Target, the DNA-directed RNA polymerase sigma-70 factor from Myxococcia: MPPDRAADAAMYRYALGEDAAFGEVYDALAGRLYGYLLRRCGDRALAEDLVQQTFLRIHCNRGHFHEGAELLPWAYSIAHRLLIDAWRRAGRTLPTANDSAHEPCAEEVLAARAVALRFEAELRRMPESQRCAFELLKLEGLSLREAADSLGITVTAVKLRAHRAYAALRHALGDVADLGAS

Starting design, a 69-residue minibinder: MRFLMLPVAGRREPFLVSRDDRGRLHVALLFPSVDEDGDVDAIMATPDGQRELTPRERAAAREFIRRNR

Predicted complex (target, then binder):
């Protein structure tokens, strides 16, 4: 069997719930992805991290891999996107308004990181319908119509779910008492 | 006031950090508004709970998001 067809078949079996097929998917992709990423970024640690992130994305989105789909193009599109995001991250300084210094204050970074972690935790606890609406609108930046179409619901329903998500997040984050004040 | 880009749910998102008159930190996670006005939304974390962005903060946040979109 041609290697590319075998890898596509393994990914389809993995998408259907055959967890053991993951080893075949990994073997087909890991070296190729690592080589690609290393050539583009020149950093072994970053390339290894991006390979792991790529496999996480493949796992999280495996239900979208249908019979007849092609694993390699899909995997490379994921890896490319992650590489672009990593390049943006590496090339940025932490900007400040009215800043007379270039370095971030450690206390400020820690406070914002704590808020980010709390926000992620609250998203995970939130009902999926509210989380999906919030993520599509606020994090992915889709229009109300685009989000409604993606979720298969009305614009009114998307707005309601998003308002509920926002209210829950405001409530949860409003109770954070220790933002580095100690 | 300072702006930061930090990972949230696998994406880099903008934060605004400021201090009140007691030196205590106020943190805002910023989003583009869902409406078509090109405004900014925020979810705040402060020692005293939620608050709105000040007009100065909102203007600066709008510009920061525009530049870093």

The site is mostly helical. The binder's strands cover a nonpolar stretch of the target, including A112, V115 and F119, bordered by charged target residues such as E107, E108, K138, E140 and R170. All structures and binding effects here are computed predictions, not experimental findings. Each trial makes substitutions in the working design, the best binder so far.

Trial 1. Will the target be bound less tightly after G10→F + L25→Y + N68→A?

Prediction: Yes, far less tightly, so the starting design stays. On strand 3, Y25 keeps leucine's contacts with target E107 and E108 and adds a hydrogen bond to E107, while loop residue F10 reaches target W87. The binder shifts, perhaps to fit the larger rings or because the loop loses glycine's flexibility; the added contacts do not explain the decline.

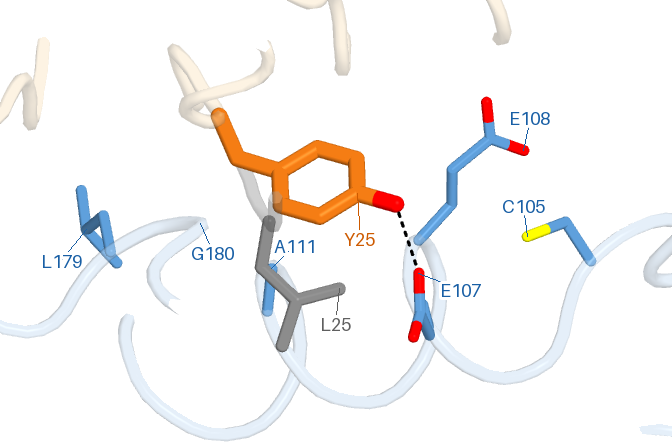
L25→Y near target E107, E108, A111 and L179, with the old side chain gray, the new one orange and target residues blue. These views use one predicted model apiece and draw its polar contacts as dashes; a bond that most other predictions lack is treated as absent in the text.

Trial 2. What does L29→I + Q50→D do to binding?

Prediction: It strengthens binding, and both substitutions are kept. Loop residue Q50 hydrogen-bonds to the backbone of target R170, whereas D50 forms a salt bridge with its positive side chain. On strand 3, I29 meets target F119 just as leucine does. The charge pair is a plausible cause, though neither substitution is tested alone.

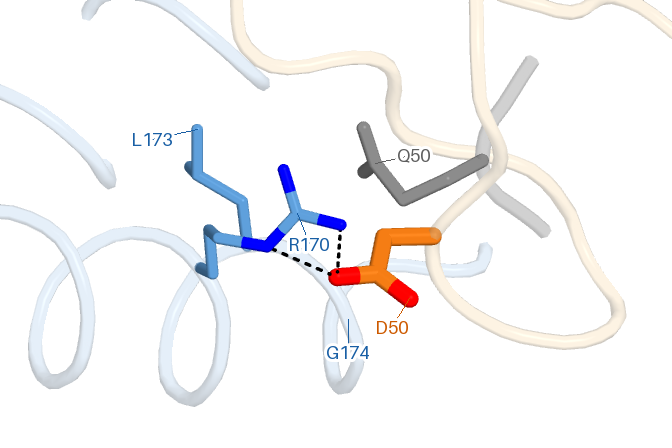
Q50→D beside target R170, L173 and G174.

Trial 3. Compare the R12→W + E13→L + L25→K variant with the working design: which binds more tightly?

Prediction: The variant, which becomes the working design. On strand 2, E13 only grazes target L139, while L13 settles against it as a nonpolar partner. K25 retains contact with target E107 and E108, adds a salt bridge to E107 and reaches target L179 and G180. Lysine's long, positive side chain seems to suit this acidic edge. W12 makes no lasting contact.

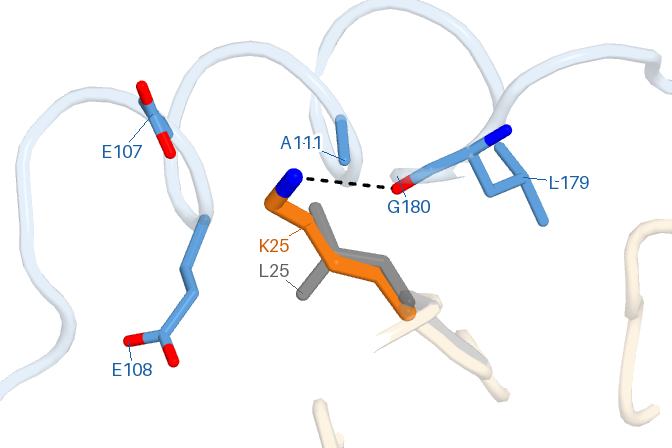
L25→K near target E107, E108, L179 and G180, with the old binder laid onto the new pose.

Trial 4. Does W12→P + I29→L + D50→R do anything to binding at all?

Prediction: Yes, it weakens it, and the set is dropped. R50 replaces the salt bridge to target R170 with a probably repulsive pairing of positive charges. L29 keeps target F119 but loses target V115, which I29 now reaches. Position 12 stays off the interface, although proline could disturb its strand.

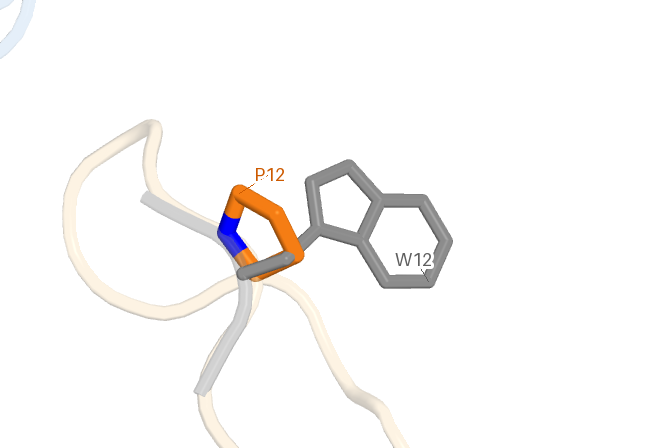
W12→P, with the old binder laid onto the new pose and no target residue close enough to draw.

Trial 5. How does R2→H + F15→E + K25→R affect recognition of the target?

Prediction: Recognition suffers greatly, and the working design stands. F15 on strand 2 covers target A112 and A116; glutamate reaches only A112 and puts a charge on a nonpolar surface, which is probably costly. R25, though still positive, loses the salt bridge to target E107 and the contacts with L179 and G180. H2 trades target H102 and P104 for E108.

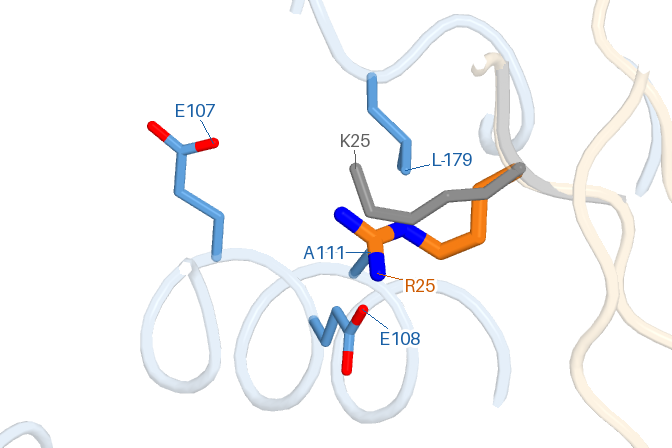
K25→R near target E107, E108, A111 and L179, with the old binder laid onto the new pose.

Trial 6. Will the target be held less tightly after F3→V + L4→Q + R19→K?

Prediction: Yes, less tightly, so none is kept. On strand 1, Q4 loses target P104 and sets a polar amide against nonpolar V109 and A112. The shorter K19 gives up arginine's salt bridge to target E108. Either change could matter, while position 3 has little contact to lose.

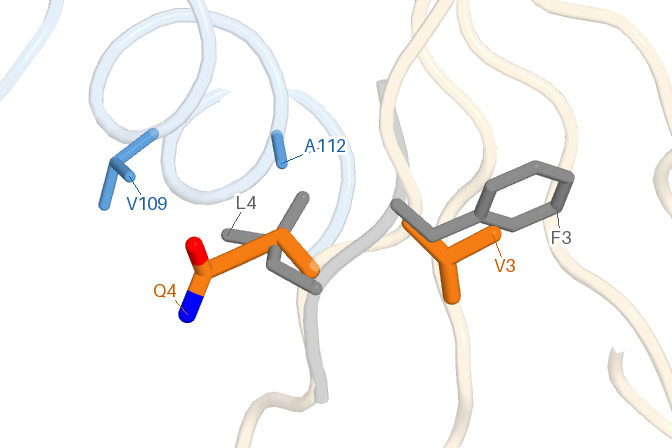
L4→Q and F3→V with target V109 and A112, the old binder laid onto the new pose.

Trial 7. What does D21→E + S33→N + I43→L do to binding?

Prediction: It strengthens binding, and all three carry forward. On strand 4, L43 keeps isoleucine's contacts with target Y166, L169, R170 and L173 and adds F119, suggesting that its branching fits this pocket better. Loop residue S33 rests on target K138, whereas N33 hydrogen-bonds to that residue's backbone and touches target G141. E21 has no steady partner on the target.

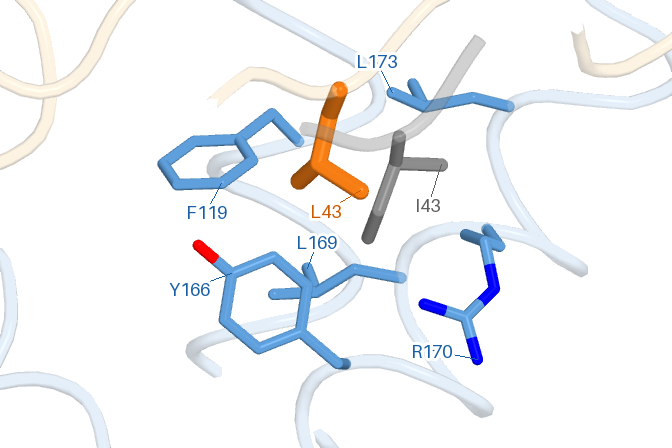
I43→L among target F119, Y166, L169, R170 and L173.

Trial 8. Which binds more tightly, the R11→I + A59→L variant or the working design?

Prediction: The working design, which stays. On strand 2, I11 still touches target L139 but cannot reproduce arginine's salt bridge to E140. Helix position 59 is off the interface with either residue, so the missing charge pair is the likelier cause.

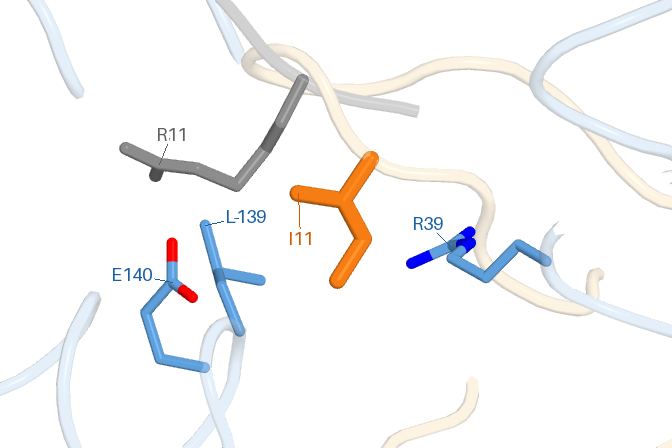
R11→I near target R39, L139 and E140.

Trial 9. Does L16→M + V34→A + I65→V change binding at all?

Prediction: Not really, and the working design is unchanged. Positions 16 and 65 make no steady target contact before or after, and loop residue A34 only brushes target L137, L142 and S143. These mild nonpolar swaps appear to spare the main interface.

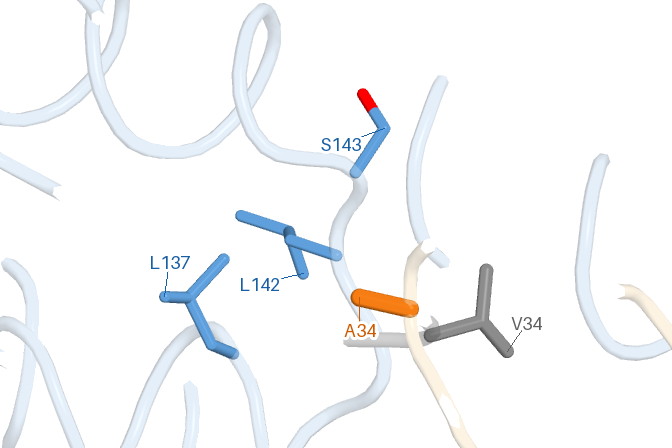
V34→A near target L137, L142 and S143.

Trial 10. What is the effect of A42→Q + I65→V on recognition?

Prediction: Recognition looks essentially the same, and neither is adopted. Position 42 on strand 4 only skims target Y166 as either alanine or glutamine, so the longer side chain finds no new partner. V65 remains out of contact.

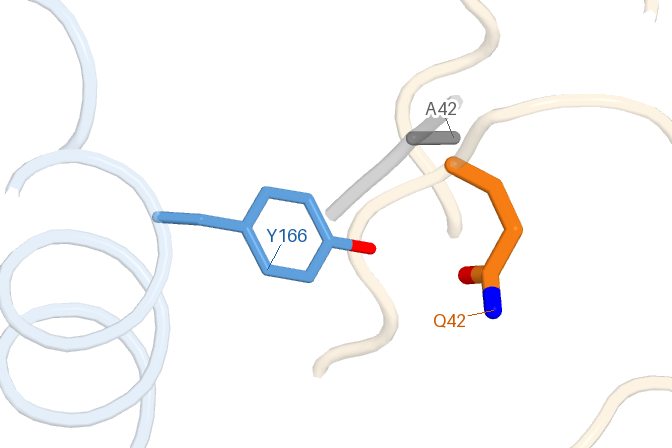
A42→Q beside target Y166.

Trial 11. Will the target be bound less tightly after K25→L + N33→D + N68→Y?

Prediction: Yes, less tightly, and the variant is set aside. In the working design, K25 hydrogen-bonds with the backbone of target L179 and G180; L25 loses both links. D33 loses the hydrogen bond to the backbone of target K138, plausibly because aspartate lacks asparagine's donor group. Y68 does not engage the target.

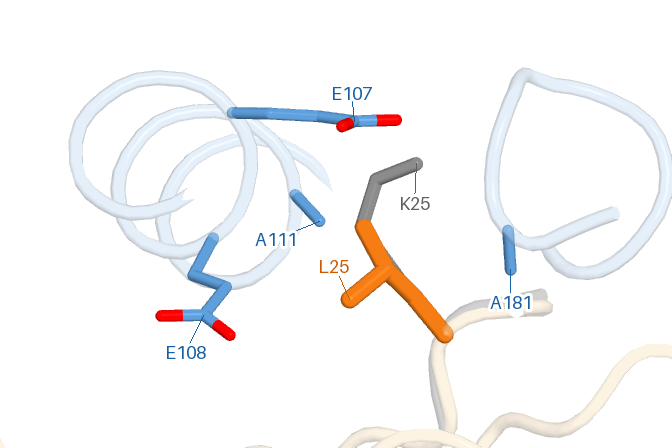
K25→L near target E107, E108, A111 and A181, with the old binder laid onto the new pose.

Trial 12. What does L13→F + R24→E + A59→E do to binding?

Prediction: It weakens binding sharply, so nothing is kept. On strand 3, R24 lies against target G180 and A181. E24 lets go of both, and neighbouring K25 loses its backbone bond to target L179. F13 still meets target L139, but binder F31 no longer does, suggesting crowding by the new ring. E59 stays off the interface.

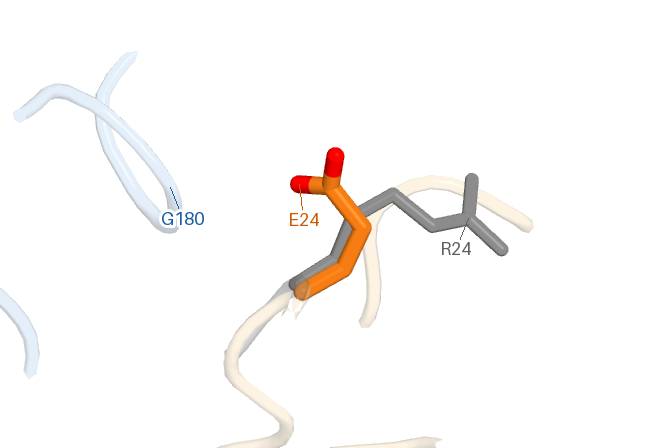
R24→E near target G180, with the old binder laid onto the new pose.

Trial 13. Compare the R11→Q + F31→A + P47→D variant with the working design: which binds more tightly?

Prediction: The working design, by a wide margin, and it stays. Loop residue F31 nestles among target F119, F134, K138, L139 and Y166, while alanine merely grazes K138, probably leaving the pocket unfilled. Q11 loses the salt bridge to target E140. The binder adopts a different pose, and a new salt bridge from D47 to target R170 does not compensate.

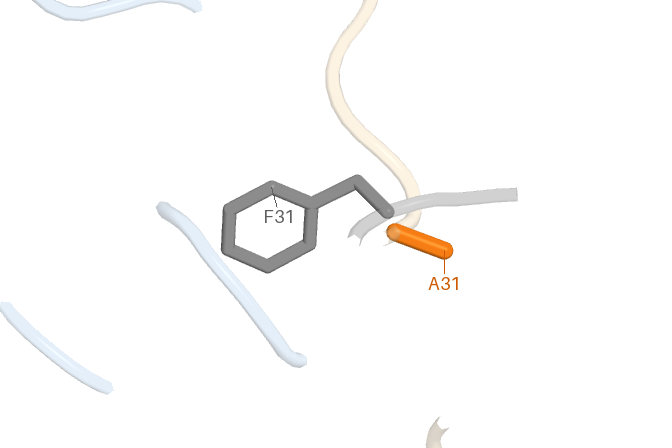
F31→A, with the old binder laid onto the new pose and no target residue close enough to draw.

Trial 14. Does R11→W + L43→Y + A60→F do anything to binding?

Prediction: Yes, it weakens it greatly, and the set is dropped. Y43 hydrogen-bonds to the backbone of target R170 but loses F119, Y166 and L169, as though too large for leucine's pocket. W11 exchanges the salt bridge to target E140 for a hydrogen bond, and F60 scarcely reaches target P95.

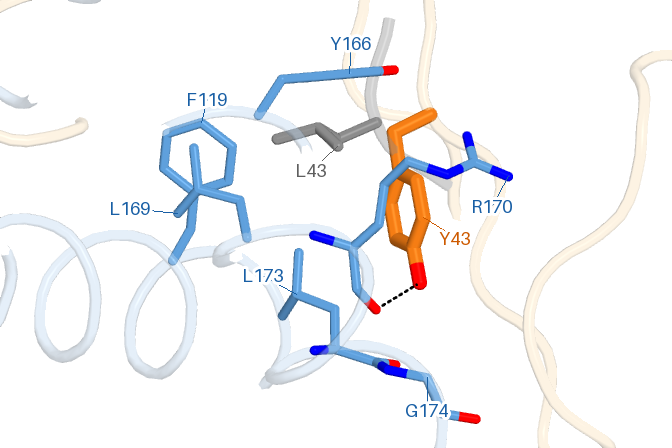
L43→Y with target F119, Y166, L169, R170 and L173.

Trial 15. How does M1→S + R2→L + E63→D affect recognition?

Prediction: Recognition is about the same, so the working design stays. On strand 1, L2 still touches target E108 but loses arginine's salt bridge to it, along with contacts to target H102, E103 and P104. Those interactions seem dispensable, or are offset by new contacts from binder V34 and D35 to target S143 and L144. Positions 1 and 63 remain unengaged.

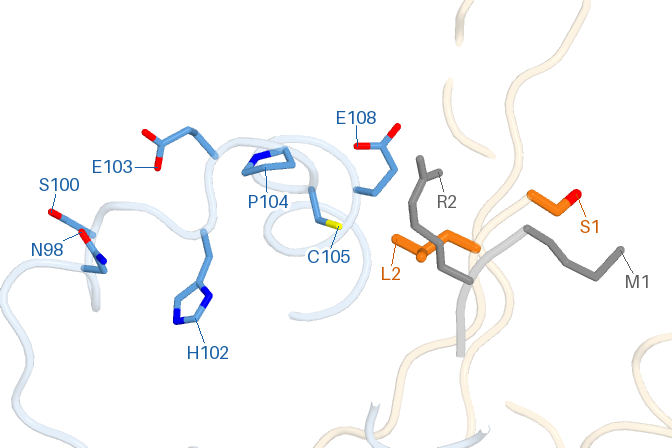
R2→L and M1→S near target H102, E103, P104 and E108.

The best design comes from trial 7. It carries R12→W + E13→L + D21→E + L25→K + L29→I + S33→N + I43→L + Q50→D and is predicted to bind far better than the start.

Final design: MRFLMLPVAGRWLPFLVSRDERGRKHVAILFPNVDEDGDVDALMATPDGDRELTPRERAAAREFIRRNR

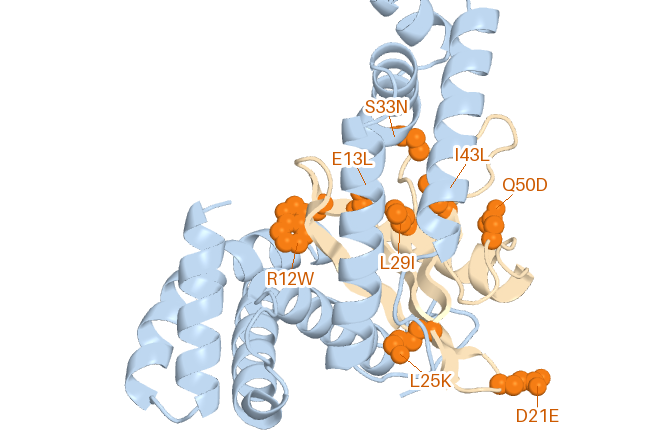
The final complex, with the target pale blue, the binder pale orange and side chains that differ from the start as orange spheres.

Against this target, the predictions favor a closely fitted nonpolar core, although grouped substitutions make each position's role an inference. Binder L4 and F15 cover the helix around target A112, and L13 meets target L139. Binder I29, an aromatic ring at 31 and leucine at 43 gather around target F119.

At the rim, they favor complementary polar side chains: arginine at 11 for target E140, arginine at 19 for target E108, aspartate at 50 for target R170, and a hydrogen-bond donor at 33 for the backbone of target K138. Binder R24 and K25 hold the target's C-terminal tail.

The predictions argue against polar residues at binder positions 4 and 15, a small residue at 31, bulky rings at 13, 25 or 43, an acid at 24, loss of the charge at 11, and a positive charge facing target R170.